# Mutating a nanobody against an MBG domain-containing protein

The target is an MBG domain-containing protein from Komagataeibacter.

Target sequence, possibly a single domain: MTITAQNYILYRTTALTYQPASYTGIDGKTVTPAAVTTQAVGYVVGTQMLFSLTGITVPAGFAYALDADGKYPVGSIYTPPAAS

Starting nanobody, with residues numbered sequentially along the chain: EVQLVESGGGVVQPGGSLRLSCAASGFTFSEYNMYWYRQAAGIERELIASITSNGVTEYVDSVKGRFTISRDNSENTMYLQMNSLRAEDTGLYYCAAWTLGYDGYARNYWGQGTLVTVSS

Computed backbone of the complex, before any changes:
């Protein structure tokens, strides 16, 4: 048995959005623009060599996955396998 | 700003011991997982030891039983105790902290490295 580091990805499970500021329109009414998604669900935010996920705290809104072959660089979209 | 400063490297005979330190600043040290890497000439950096924020340790097989990673959260310092050193342990040793930045990306932050030379 050999313990070696393997490539893991950290990806979003909730989108990162930016909420543009509200402003007063020409009619005097408040306008709230739609939120802008800057990182979609599945967006890979980083890669890391790890021995395992044991004891790793997962940040809220993210998940780790093994990517031993390096298929998912930062900026790509990872879709976890369907449950069935 | 994140800063990591390694120290404790030097020249040692085979079978000898060294203790490396990694002094950290610019982040809440106790909340982050910390890592030791080494790099021999002409080779990519290799992860050799890890310690989670709650103290779980893992090692690459080539150092297991000889090296011990530890941390002192009150001193913002991580250590690597290196025993039974071998010529193949020669290299530049880096500490790293894995962080999720405000720019929305996660990455290792690296120290400058401390050189360990094991020579007969």

All structures and changes in binding described here are computed, not measured.

## 1. Y35->F, S53->A, N54->R, Y105->V

The binder's Y35, in CDR1, hydrogen-bonds to target Q48 and lies against L50. Its Y105, in CDR3, hydrogen-bonds to target Y43 and covers V45 and V74. What happens if both change, along with the peripheral S53 and N54?

The result is a far poorer predicted binder, with no reliable placement on the target. Valine may be too short to fill the space at 105, but four simultaneous mutations leave the cause open.

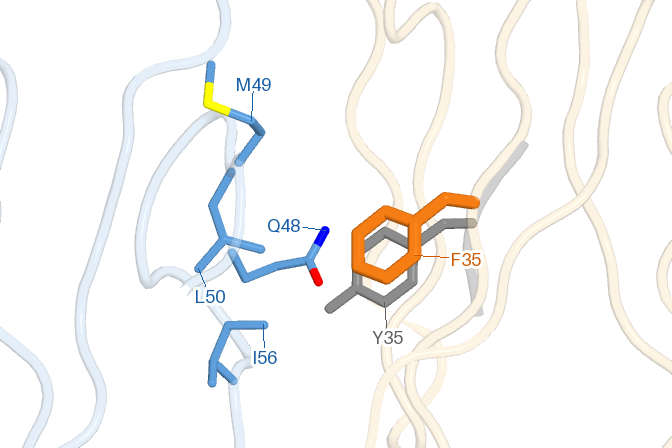
Y35->F near target Q48, M49 and L50, with the old side chain gray, the new one orange and target residues blue. These views use one predicted model apiece and draw its polar contacts as dashes; some don't hold up in repeat predictions, and the text doesn't count them.

## 2. E58->D, Y105->K

In the starting design, E58 of CDR2 rests on target F51 and hydrogen-bonds to target S52. What if it is shortened while Y105, on the target's Y43, V45 and V74, becomes lysine?

The pair is predicted to be strongly deleterious, and the complex becomes uncertain. Aspartate may fall short of target S52, and lysine would bring a charge onto a largely nonpolar patch.

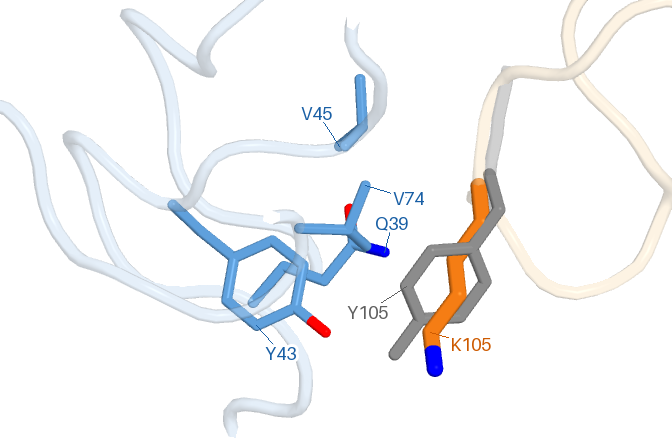
Y105->K beside target Y43, V45 and V74.

## 3. Y35->N, W98->L, G104->P, N108->I

The binder's Y35 and W98 both lean on target Q48, which its N108 only grazes, and the backbone of its G104 hydrogen-bonds to target Q39. How does replacing all four turn out?

It is heavily disfavored by the calculation, and no dependable pose emerges. Losing two aromatic rings could leave a gap around target Q48, while proline could distort CDR3.

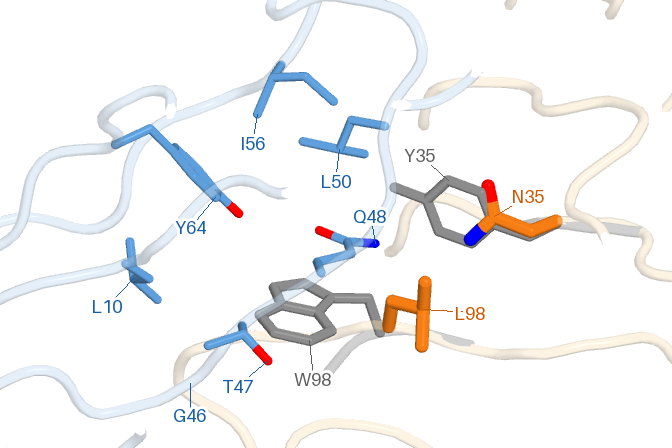
W98->L and Y35->N, laid onto the earlier design's pose, near target T47, Q48, L50 and Y64.

## 4. W98->F, G104->E

In CDR3, W98 spans the target strand from G46 to Q48 and hydrogen-bonds to target Y64, while G104 holds target Q39 through its backbone. What do phenylalanine and glutamate do here?

They make a better predicted binder, which becomes the best design so far. F98 stays against target T47 and Q48, giving up the bond to Y64. E104 keeps the backbone bond, meets target L16 and forms a salt bridge with target R12. Either those additions or the fit of the smaller ring could explain the gain.

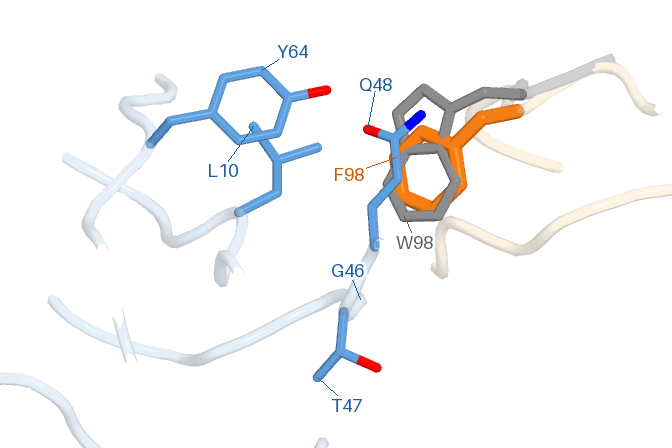
W98->F against target G46, T47, Q48 and Y64.

## 5. N33->T, S53->D, E58->S, A106->G

The binder's N33 and S53 skim target T57, its E58 engages target F51 and S52, and its A106 pairs backbone to backbone with target V45. What follows from mutating them together?

The change is computed to be very unfavorable, leaving the binding geometry unresolved. Serine probably lacks the reach of E58, and glycine may loosen the backbone pairing at 106.

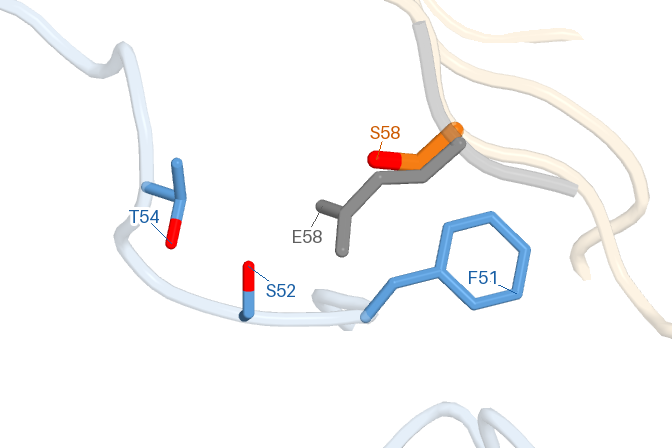
E58->S near target F51, S52 and T54.

## 6. S53->F, Y59->I, F98->W, A106->I

In CDR2, S53 and Y59 make only glancing contacts. In CDR3, F98 sits on target T47 and Q48, and A106 on target V45. What if tryptophan returns with three new hydrophobic residues?

The set is predicted to be very harmful, with no trustworthy complex. Tryptophan was accommodated in the starting design, so suspicion falls more on the others. Isoleucine at 106, for example, might crowd the backbone bond.

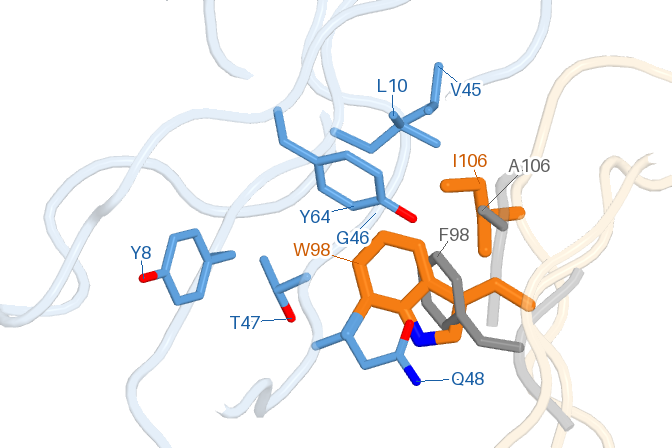
F98->W and A106->I near target L10 and V45 through Q48.

## 7. Y59->H, N108->L

The binder's Y59 brushes target I3 and F51, and its N108 now has no consistent partner. Do mutations at such marginal positions matter?

These are predicted to be beneficial, and both are carried forward. H59 remains marginal, and L108 just reaches target Q48. Elsewhere, binder N33 gains packing and a hydrogen bond with target T57, and binder Y35 gains packing with target Q48. The framework loses its contact with target A5 and a backbone bond to I3. The benefit may be indirect, since the mutated residues' own contacts explain little.

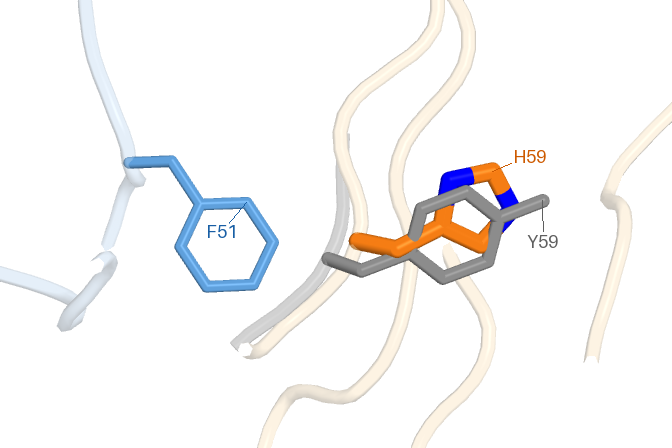
Y59->H beside target F51.

## 8. T52->V, S53->N, L100->P, D103->T

In CDR2, T52 now hydrogen-bonds to the backbone of target G55, and S53 to target T57. In CDR3, L100 rests on target F62, and D103 grazes target Q39. How do these four replacements fare?

They give a much poorer predicted binder that cannot be placed with confidence. Valine has threonine's shape but no hydroxyl for hydrogen bonding, and proline may bend CDR3 away from target F62. Either could contribute.

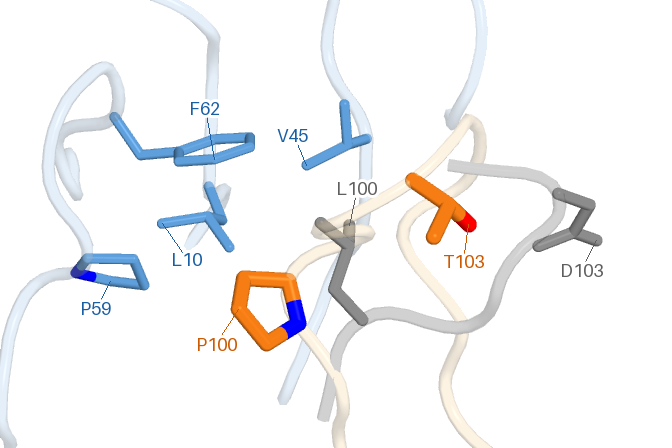
L100->P and D103->T with target V45, P59 and F62.

## 9. E31->P, F98->T

The binder's E31 hardly reaches target T57, whereas its F98 now nestles among target L10, G46, T47, Q48 and Y64. What comes of proline and threonine in their places?

The calculation strongly disfavors them and settles on no clear pose. A small polar residue is unlikely to cover the surface that the ring did, though proline could also disturb CDR1.

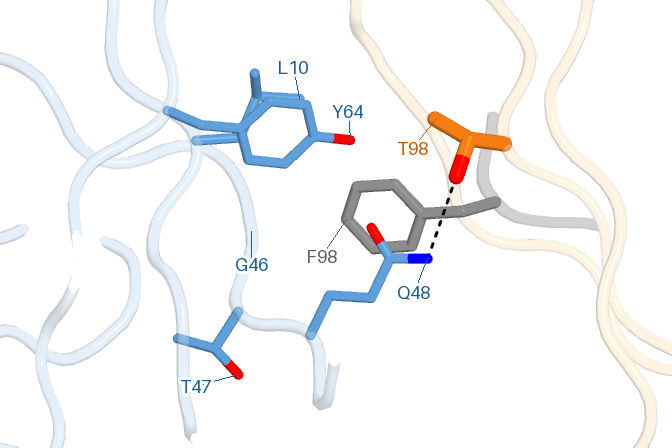
F98->T among target L10, G46, T47, Q48 and Y64.

## 10. S50->F, Y105->N

The binder's S50 touches target F51, and its Y105 covers target Y43, V45 and V74. What is the effect of adding a ring at one site and removing one at the other?

It is computed to be highly unfavorable, and the arrangement of the chains is uncertain. There may be no room for phenylalanine beside target F51, and asparagine seems a poor match for the target's valines.

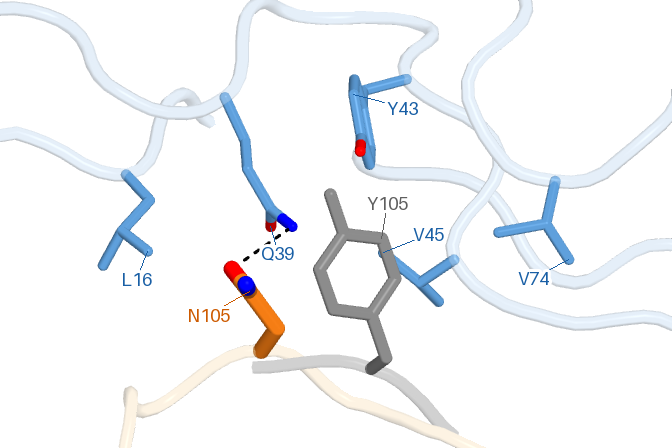
Y105->N facing target Y43, V45 and V74.

## 11. E31->M, N33->S, E58->R, Y105->F

The binder's N33, E58 and Y105 hydrogen-bond to target T57, S52 and Y43, respectively. What happens when all three change, together with the outlying E31?

The combination is predicted to be severely deleterious, although a complex is still modelled. M31 stays peripheral and S33 lets go of target T57. R58 and F105 keep their packing but lose their hydrogen bonds, and the binder's unchanged T52 loses its bond to target G55. A weakened hold along the target's S52 to T57 loop is a plausible cause.

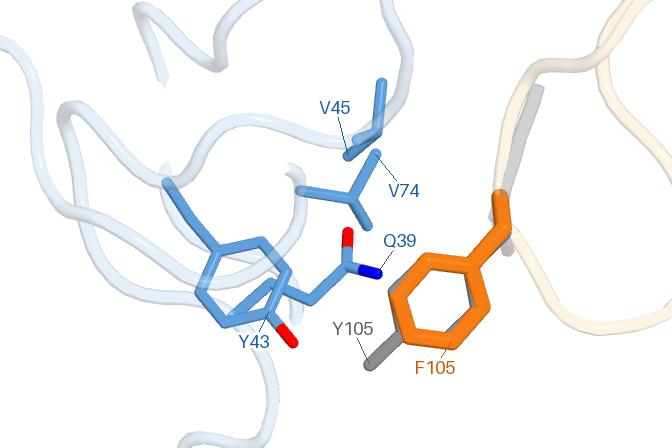
Y105->F next to target Y43, V45 and V74.

## 12. S50->R, S53->G, H59->F, A106->T

The binder's S50 and, more faintly, H59 touch target F51. Its S53 hydrogen-bonds to target T57, and its A106 to target V45. Where does this set of mutations lead?

It leads to a far poorer predicted binder with no credible pose. Arginine and threonine may be too bulky at 50 and 106, and glycine removes the hydroxyl at 53, but these effects cannot be separated.

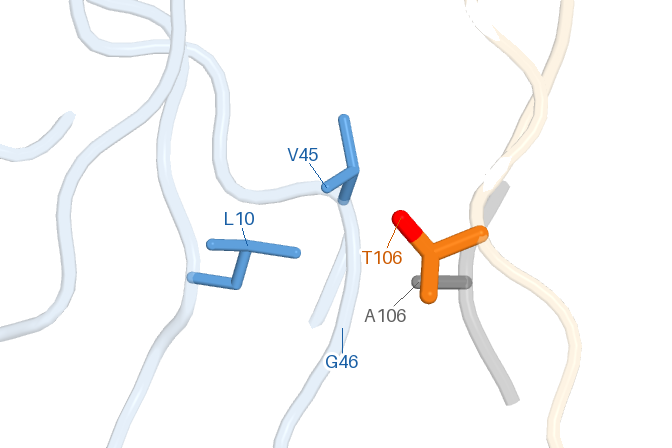
A106->T near target L10, V45 and G46.

## 13. Y32->S, V56->T, T99->L, Y105->L

The binder's Y32 and T99 have no lasting target contact, and its V56 lies on target T54 and G55. What if they change as Y105, still bonded to target Y43, becomes leucine?

The mutations are predicted to be helpful, and this becomes the best design so far. L105 leaves target Y43 but stays on V45 and V74, so the tyrosine's hydrogen bond appears dispensable. T56 retains target T54, S32 and L99 remain off the interface, and binder N33 adds a hydrogen bond to target T57. Leucine plausibly suits the valines, but no single mutation can claim the gain.

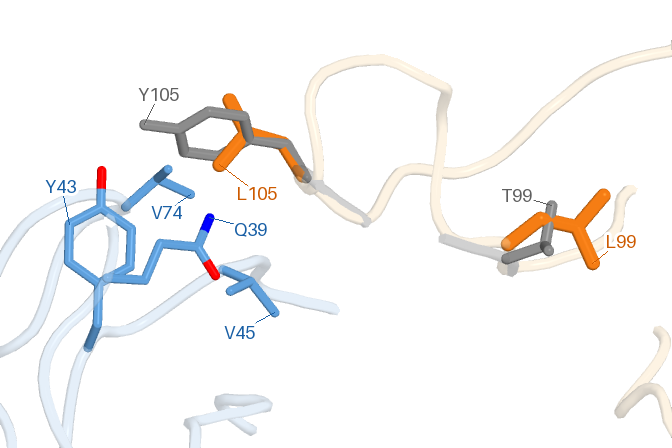
Y105->L and T99->L with target Y43, V45 and V74.

## 14. Y35->F, E104->R

The binder's Y35 hydrogen-bonds to target Q48. Its E104 contacts target L16 and Q39, though no longer R12. What do removing the hydroxyl and reversing the charge do?

Together they are predicted to be neutral, and neither is kept. F35 still lies on target Q48 and L50, and R104 preserves the L16 contact and the backbone bond to Q39. Unless opposing effects cancel, the ring at 35 matters more than its hydroxyl, and the sign of the charge at 104 matters little.

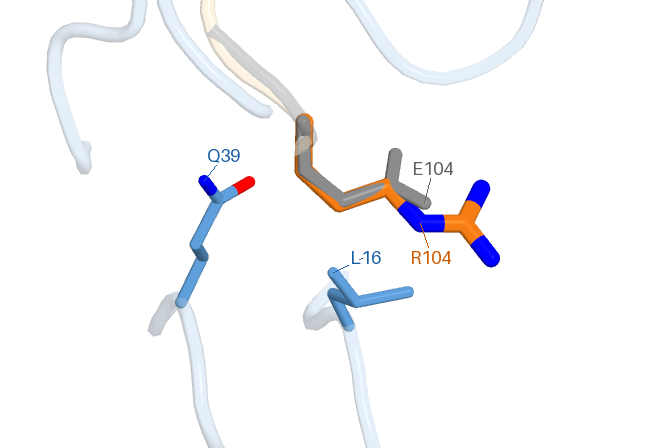
E104->R beside target L16 and Q39.

## 15. Y35->V, F98->L

The binder's Y35 and F98 together cover target L10, G46 to Q48, L50 and Y64. Can aliphatic side chains do the same job?

The swap is computed to be strongly unfavorable. V35 scarcely reaches target Q48, and L98 keeps Q48 alone. Hydrophobicity by itself seems insufficient: this stretch of strand probably needs the breadth of an aromatic ring at one or both positions.

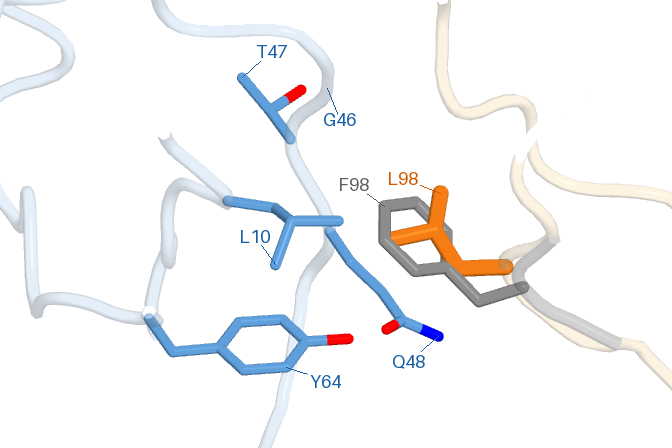
F98->L among target L10, G46, T47, Q48 and Y64.

## 16. N33->D, H59->Y

The binder's N33 hydrogen-bonds to both the backbone and side chain of target T57, while its H59 skims target I3 and F51. What if 33 becomes acidic and 59 reverts to tyrosine?

The pair is predicted to be harmless but brings no clear gain, so it is not kept. D33 reproduces the bonds to target T57, probably because it shares asparagine's shape, and Y59 only grazes target F51.

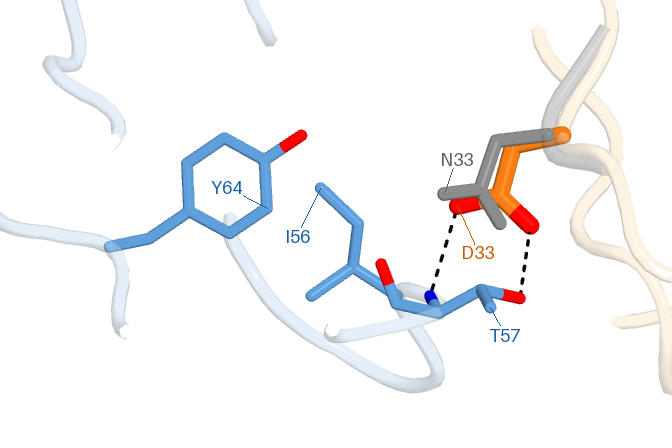
N33->D near target I56, T57 and Y64.

## What the predictions favor

The best design overall is design 13, a far better predicted binder than the start, with a confidently modelled interface. It carries Y32->S, V56->T, Y59->H, W98->F, T99->L, G104->E, Y105->L and N108->L.

Final sequence: EVQLVESGGGVVQPGGSLRLSCAASGFTFSESNMYWYRQAAGIERELIASITSNGTTEHVDSVKGRFTISRDNSENTMYLQMNSLRAEDTGLYYCAAFLLGYDELARLYWGQGTLVTVSS

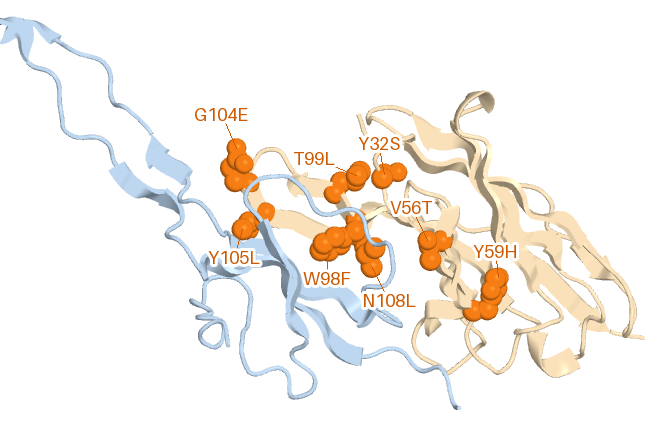
The final complex, with the target pale blue, the binder pale orange and side chains that differ from the start as orange spheres.

The predictions favor aromatic rings at binder positions 35 and 98, covering the target strand around Q48. In CDR3 they favor leucine at 100 against target F62, leucine at 105 on target V45 and V74, and alanine at 106, whose backbone pairs with V45. Position 104 accepts a long side chain of either charge against target L16.

Along the target's F51 to T57 loop, they favor hydrogen-bonding partners of suitable length: asparagine or aspartate at binder position 33, threonine at 52, serine at 53 and glutamate at 58. The binder's framework completes the interface, with L47 and V60 on target F51, and D61 on target T2 and I3.

Because the mutations came in groups, what to avoid is an inference. The disfavored designs shrink the rings at 35 or 98, put short or strongly polar residues at 105, replace the small residues at 50 or 106, strip hydrogen bonds from the target loop, or introduce proline into the binding loops.